The target is a bacterial DUF721 domain-containing protein, or possibly one domain of it.

Target sequence: MKTLSNLLARYAHIQAPNATLKKAFIKAVEDVIEITLTTQDLDISKKTVRIKAPSVVKNEIRINQQEILKNVSEELKDSNILTAVF

Starting binder, a nanobody (VHH) of 126 residues: QVQLQESGGGLVAAGGSLRLSCAASGNSISNMILGWYRQAPGKERELVASIDSDGGTDYADSVKGRFTISRDNAKNTVYLAMASLKPEDTAVYYCAALDPGGGFYDGVLRLPHVYWGQGTQVTVSS

Folding the sequences together gives this model.
């Protein structure tokens, strides 16, 4: 019989990668272009994010993508997801 | 997706040399930042050397002057030449490739992520 603790650990594992990626991306976007996205604005699949936002917002992300992605990498390093590289 | 396979590890006497190779398959690593990490028993994994897509290198202080990282994009391979080996260099050595992400198109952006090899053992005897 599985305990409640084992079930919660299983659910946390299933959601952690996407939730962590979303949080890192949202923070990076806010830090670089001062636009606040929500988790409903984003779909993550196979290490990509689809941004469901007005064209003006998507264009700002496109223009600033290098700095946004640099900040995502730094945030994931701080979470020990990328600490093995850099 | 990228798969990384290390080779070239083994047992070597102190003062000796080894050359590690890491072959990538599945996709090109030419735009990626590549690195070698090592982990000794009971210790945390540490960065040994890195090389960016333009060929810029960085090294841990403990290996500067003894180790050289290089890349061959035509062979989709990264190398670590190790000379003047010491017993404290004994560890499992891991190859890593960081995809920096990008390529924003039609509302879709590739996020950064790391590919890891399985590791190769290097043992330096005194």
């Amino acid at each position: 019989m599985k305990t409640l603790s084992n079930l919660l650990a299983r659910y946390a594992h299933i959601q952690a990668p996407n939730a962590t990626l979303k949080k890192a991306f949202i923070k990076a976007v806010e830090d670089v272009i001062e636009i606040t996205l929500t988790t409903q604005d984003l779909d993550i699949s196979k290490k990509t994010v689809r941004i469901k936002a007005p064209s003006v917002v998507k264009n700002e992300i496109r223009i600033n993508q290098q700095e946004i992605l640099k900040n995502v990498s730094e945030e994931l390093k701080d979470s020990n997801i990328l600490t093995a590289v850099f | 997706q990228v798969q990384l396979q290390e080779s070239g590890g083994g047992l070597v006497a102190a003062g000796g040399s080894l050359r590690l190779s890491c072959a990538a398959s599945g996709n090109s690593i030419s735009n990626m930042i590549l690195g070698w990490y090592r982990q000794a028993p009971g210790k945390e994994r540490e960065l040994v050397a890195s090389i960016d897509s333009d060929g810029g290198t960085d090294y841990a202080d403990s290996v500067k002057g003894r180790f050289t990282i290089s890349r061959d994009n035509a062979k989709n391979t990264v190398y670590l030449a190790m000379a003047s080996l010491k017993p404290e260099d004994t560890a499992v050595y891991y190859c890593a490739a960081l995809d920096p992400g990008g390529g924003f198109y039609d509302g879709v952006l590739r996020l950064p992520h790391v590919y890891w090899g399985q590791g190769t053992q290097v043992t330096v005897s005194s």

Residues are numbered sequentially along each chain, not by an antibody scheme. The site on the target comprises a strand at T48–I51, neighbouring helical surfaces that include F25, I61, Q65 and L69, and a terminal loop at I81–F86. The binder's CDR3 lies along the strand and helices, while its framework, CDR1 and the ends of CDR3 meet the loop. All structures and binding effects described here, however plausible, are computed predictions rather than measurements.

Each mutant is made from, and compared with, the best design so far, called the template.

The first mutant, P100→D/F104→P, is far inferior by the score and has no reliable bound pose. In the template, binder F104 rests against target I51, K58, I61 and R62, whereas binder P100 only grazes target L69. Proline at 104 removes the aromatic ring and constrains the backbone, making it the likelier cause, although the two mutations are not separated.

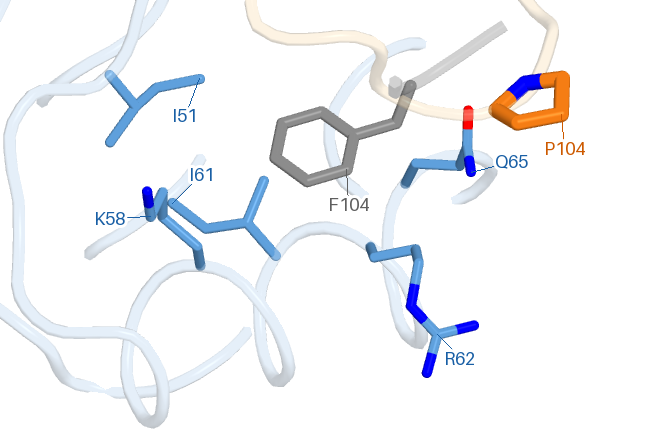
F104→P overlaid on the template pose, with the old side chain gray, the new one orange, and target I51, K58, I61, R62 and Q65 blue. In every panel, a dashed line is a polar contact in that particular model; the text goes by what most predictions agree on, which may be fewer bonds.

G103→S/G107→L also proves far inferior by the score, and cannot be placed with confidence. Both binder glycines make backbone hydrogen bonds, G103 with target Q65 and G107 with the main chain of target I51. Glycine permits close approach and unusual backbone angles, either of which an added side chain may prevent.

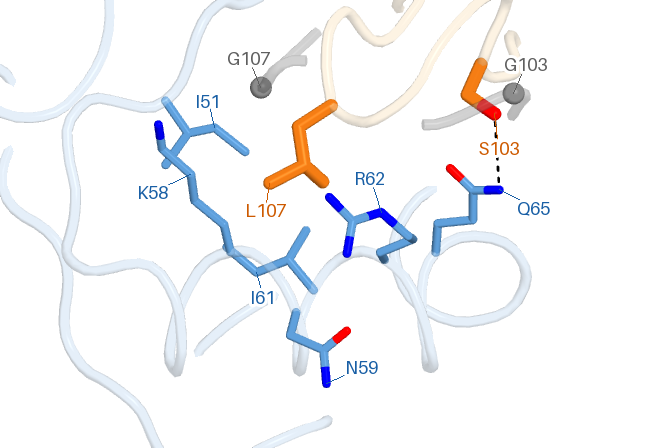
G103→S and G107→L near target I51, K58, R62 and Q65.

With I33→F/G103→L, the design is inferior by the score. The pose shifts, and binder F33 loses the contact that isoleucine makes with target F86, perhaps because the ring fits poorly there. Binder L103 keeps the backbone bond to target Q65. That bond therefore does not require glycine, which casts more suspicion on G107→L in the previous mutant.

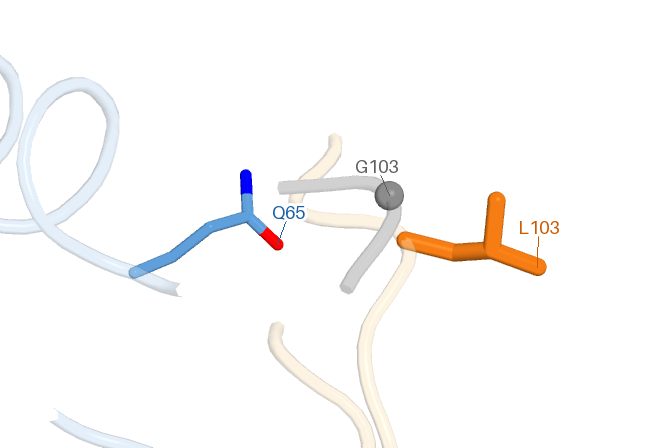
G103→L beside target Q65.

The score rates R110→V/V114→I inferior to the template. Binder R110 lies against target T48, which the shorter valine merely brushes. At binder position 114, isoleucine retains target L82 but loses V85. The pose also moves, and the backbone bond from binder F104 to target Q65 disappears, so the cost may be spread along CDR3.

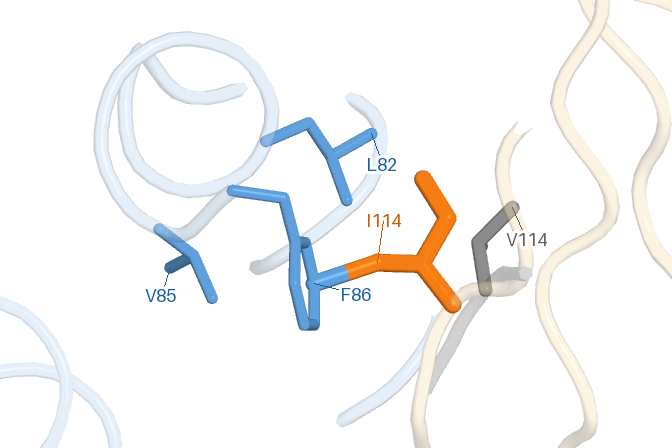
V114→I with target L82, V85 and F86.

F104→S/V108→L is far inferior by the score. Binder L108 touches target T48 and R50 just as valine does, but the small, polar S104 makes no lasting contact. Losing the ring, which covers two target isoleucines and can lie along the hydrocarbon stems of K58 and R62, is the probable explanation and agrees with the first mutant.

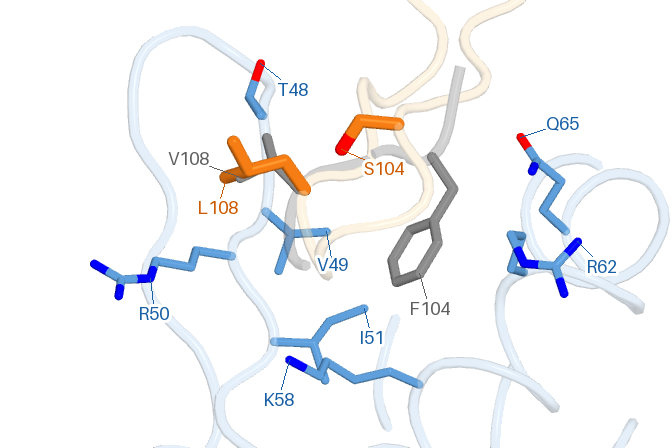
F104→S and V108→L with target T48, R50, I51, K58 and R62.

Combining V108→F/L109→D gives a design far inferior by the score, with no dependable pose. Binder L109 normally nestles against target F25, Q65 and L69 while its backbone pairs with target V49. Aspartate would have to shed water to enter this largely nonpolar space, which is probably costly. The added bulk at 108 may also contribute.

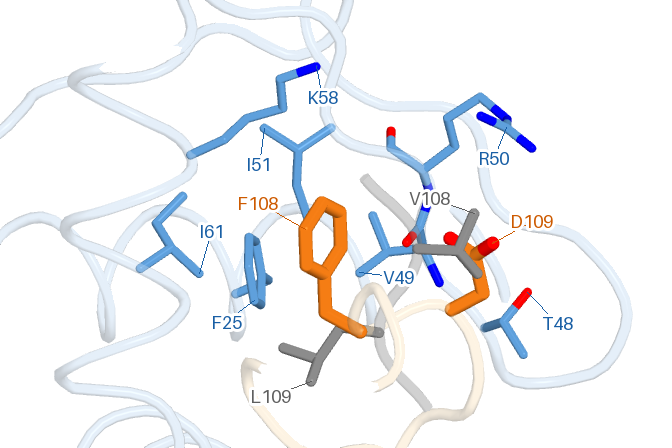
V108→F and L109→D overlaid on the template pose, near target F25, T48, V49 and R50.

By the score, G103→S/L111→Q is far inferior, and no convincing complex emerges. Binder L111 contacts target L21, F25, T48 and V49, and its main chain bonds to that of target K47. A glutamine amide seems ill suited to this mostly hydrophobic patch. However, G103→S has now appeared in two poor mutants and cannot be excused.

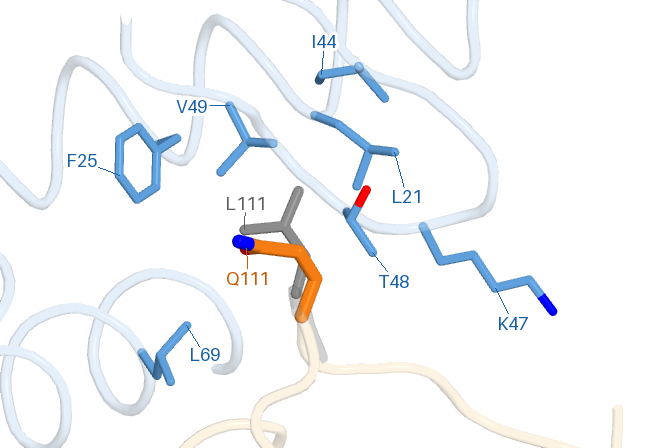
L111→Q overlaid on the template pose, among target L21, F25, T48 and V49.

The mutant L98→H/V114→D is superior by the score and becomes the template. Binder V114 offers only nonpolar contact, with target L82 and V85. Aspartate lies against target L82 and A84 and hydrogen-bonds to the backbone of T83 and A84, a natural role for a carboxylate facing a loop's NH groups. Binder H98 keeps target F86 and adds L82. Elsewhere, binder Y37 gains contact with target F86, and binder W116 bonds to target T83. The new hydrogen bonds plausibly explain the gain, but either mutation could contribute.

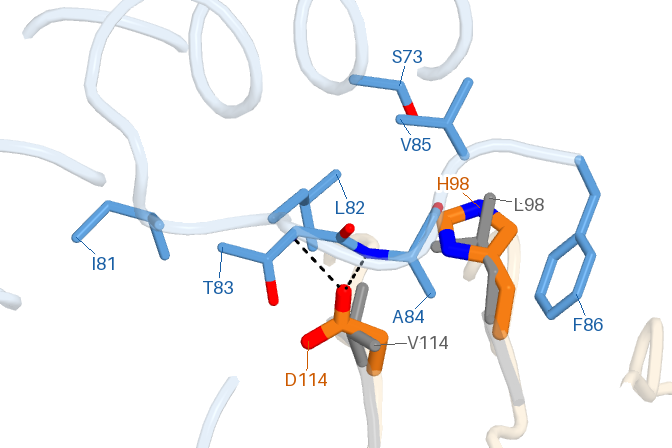
L98→H and V114→D beside target L82, T83, A84, V85 and F86.

Against this template, S50→M/G107→E is far inferior by the score and lacks a trustworthy pose. Binder S50, in CDR2, touches target F86, and the effect of methionine there is unknown. Glutamate at 107, like leucine earlier, may obstruct the close backbone pairing with target I51.

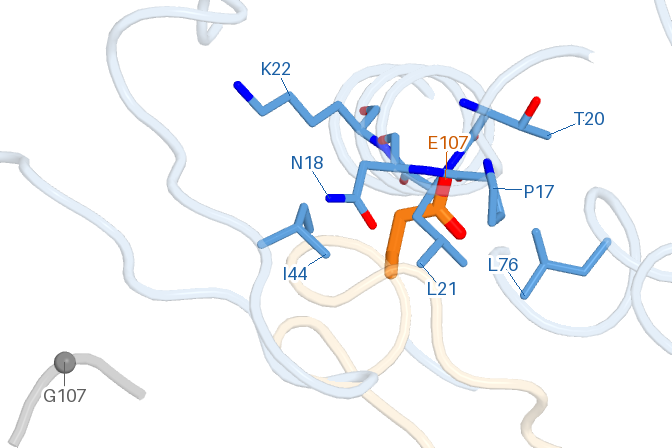
G107→E overlaid on the template pose, with target N18, L21, K22 and I44.

D106→Y/D114→H comes out far inferior by the score. The backbone bond from binder D106 to target R50 gives way to a glancing touch, and binder H114 loses its hold on the target loop. As the pose shifts, binder I33 and Y37 leave target F86, and Y37 loses its bond to target V85. Histidine apparently cannot replace the carboxylate, though both mutated positions lose interactions.

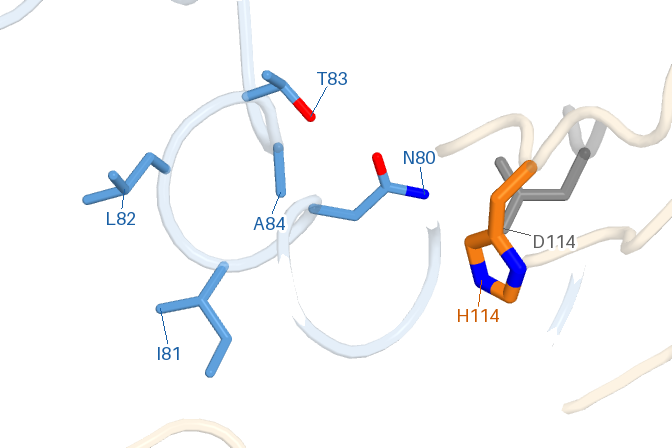
D114→H beside target L82, T83 and A84.

For L109→T/L111→F, the result is far inferior by the score, and the binding geometry is uncertain. Both template leucines touch target F25 while their backbones pair with the target's. Threonine is shorter and more polar, and phenylalanine is larger and more rigid, so one may underfill its space while the other crowds its neighbours.

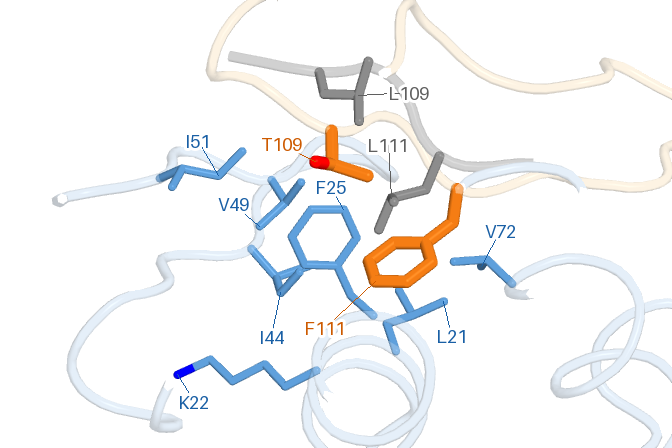
L109→T and L111→F overlaid on the template pose, near target L21, F25, V49 and I51.

G107→N/L109→E is likewise far inferior by the score, without a credible pose. It alters the binder residues that pair with target I51 and V49. Two earlier explanations could apply: a side chain at 107 hinders close approach, and a charge at 109 is unwelcome beside target F25 and L69.

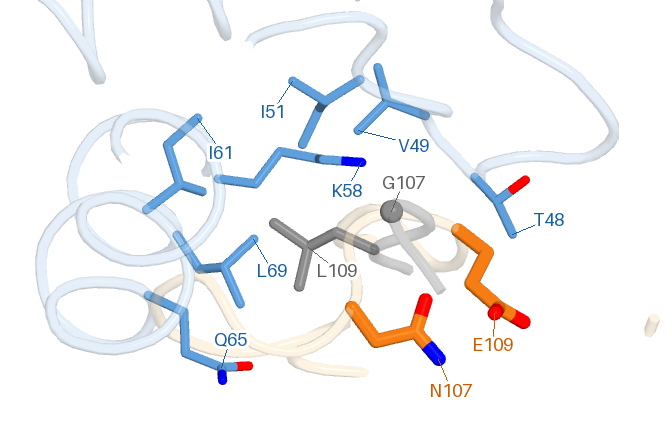
G107→N and L109→E overlaid on the template pose, near target V49, I51, Q65 and L69.

Replacing two prolines, P100→L/P112→A, leaves the design far inferior by the score and its placement unresolved. Binder P100 scarcely reaches the target, but P112 sits against target L69, V72 and S73. Alanine would cover less of that helix, and losing either proline could loosen the shape of CDR3.

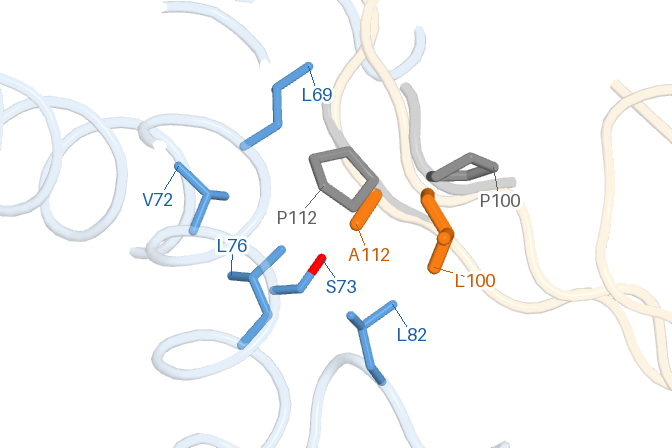
P100→L and P112→A overlaid on the template pose, near target L69, V72 and S73.

The score marks L109→N/D114→S as far inferior, and no reliable complex is obtained. Asparagine puts a polar amide where leucine meets target F25 and L69. Serine is shorter than aspartate and uncharged, so it may not reproduce the bonds to target T83 and A84. Either loss could matter.

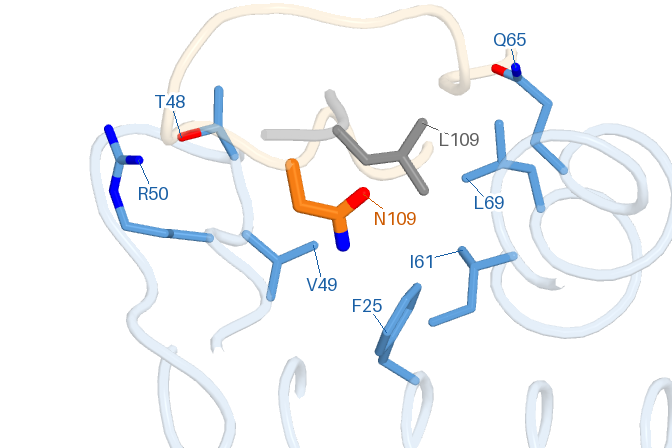
L109→N overlaid on the template pose, among target F25, V49, Q65 and L69.

Y105→D/D114→V, which restores the original valine, is inferior by the score. Binder position 105 has no persistent target contact before or after. Binder V114 keeps target L82 but cannot hydrogen-bond to the loop through its side chain. The contact of binder L47 with target F86 and the bond from binder W116 to target T83 also vanish. This supports a role for D114, although an indirect effect of Y105→D remains possible.

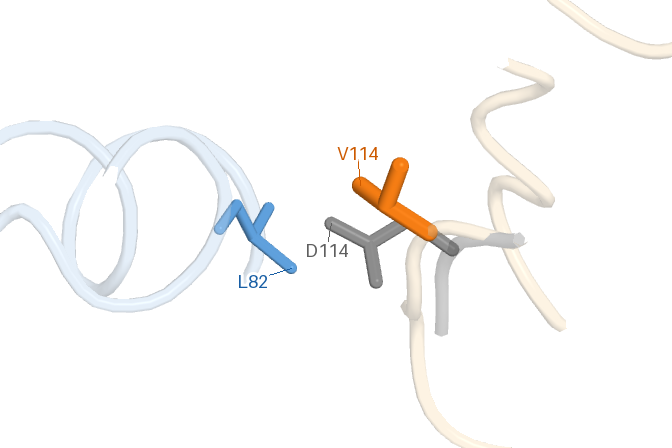
D114→V beside target L82, with the template overlaid on the mutant's pose.

S50→W/H98→L is superior by the score and takes over as the template. Binder W50 contacts target F86, as serine does, and the restored L98 touches target L82 and F86, as histidine does. Binder R110 loses its contact with target T48. These contacts do not explain the gain. Tryptophan may offer target F86 a broader nonpolar face, and leucine may suit the same surroundings, but their contributions are not separated.

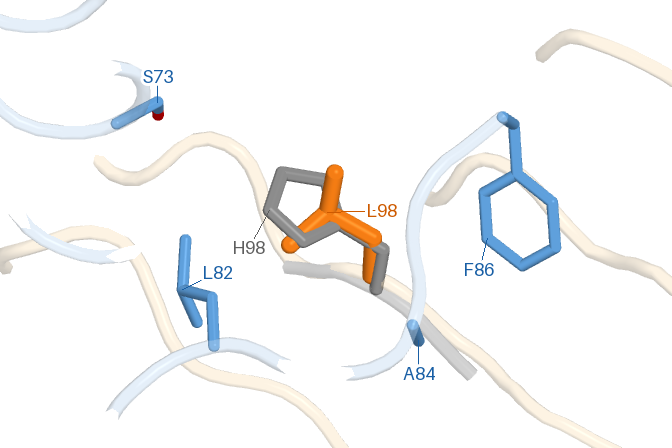
H98→L with target S73, L82, A84 and F86.

V108→I/P112→K turns out far inferior by the score, with no pose that can be trusted. In the template, binder V108 lies against target T48 and R50, and binder P112 against target L69, V72 and S73. Isoleucine adds only one carbon, whereas lysine replaces a compact ring with a long, charged chain beside a mostly nonpolar helix surface. P112→K is therefore the likelier cause, though neither mutation is tested alone.

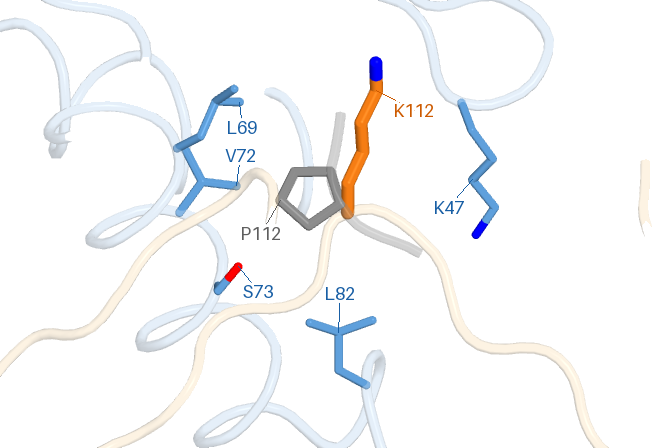
P112→K overlaid on the template pose, near target K47, L69, V72, S73 and L82.

The S50→W/H98→L mutant is the best design overall, far superior to the start by the score and with a confidently predicted interface. Because position 98 has reverted, its net mutations are S50→W/V114→D.

Final sequence: QVQLQESGGGLVAAGGSLRLSCAASGNSISNMILGWYRQAPGKERELVAWIDSDGGTDYADSVKGRFTISRDNAKNTVYLAMASLKPEDTAVYYCAALDPGGGFYDGVLRLPHDYWGQGTQVTVSS

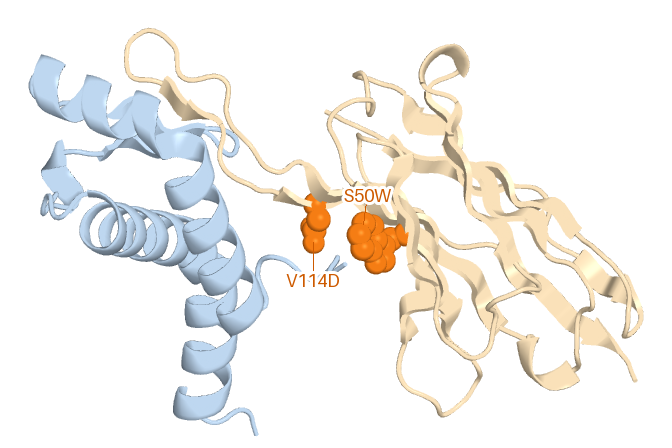
The final complex, with the target pale blue, the binder pale orange, and the side chains of S50→W/V114→D as orange spheres.

The predictions favor a binder whose CDR3 pairs with the target's strand and presents nonpolar side chains to the adjoining helices. Binder G107, L109 and L111 supply backbone bonds to target I51, V49 and K47. The favored side chains are an aromatic ring at 104 against target I51 and I61, leucines at 109 and 111 around target F25, and proline at 112 against target L69 and V72.

At the target's terminal loop, the predictions favor aspartate at binder position 114, where it can bond to the backbone of target T83 and A84. They also favor a hydrophobic enclosure for target F86, formed by binder I33, Y37, L47, W50 and L98.

The changes to avoid are a side chain at 107, loss of the ring at 104, polar or charged residues at 109, and replacement of L111, P112 or D114. Because every mutant carries two mutations, these preferences are inferences. Together they suggest that a charge can improve predicted binding where the target offers hydrogen-bond partners, but is costly against its hydrophobic patches.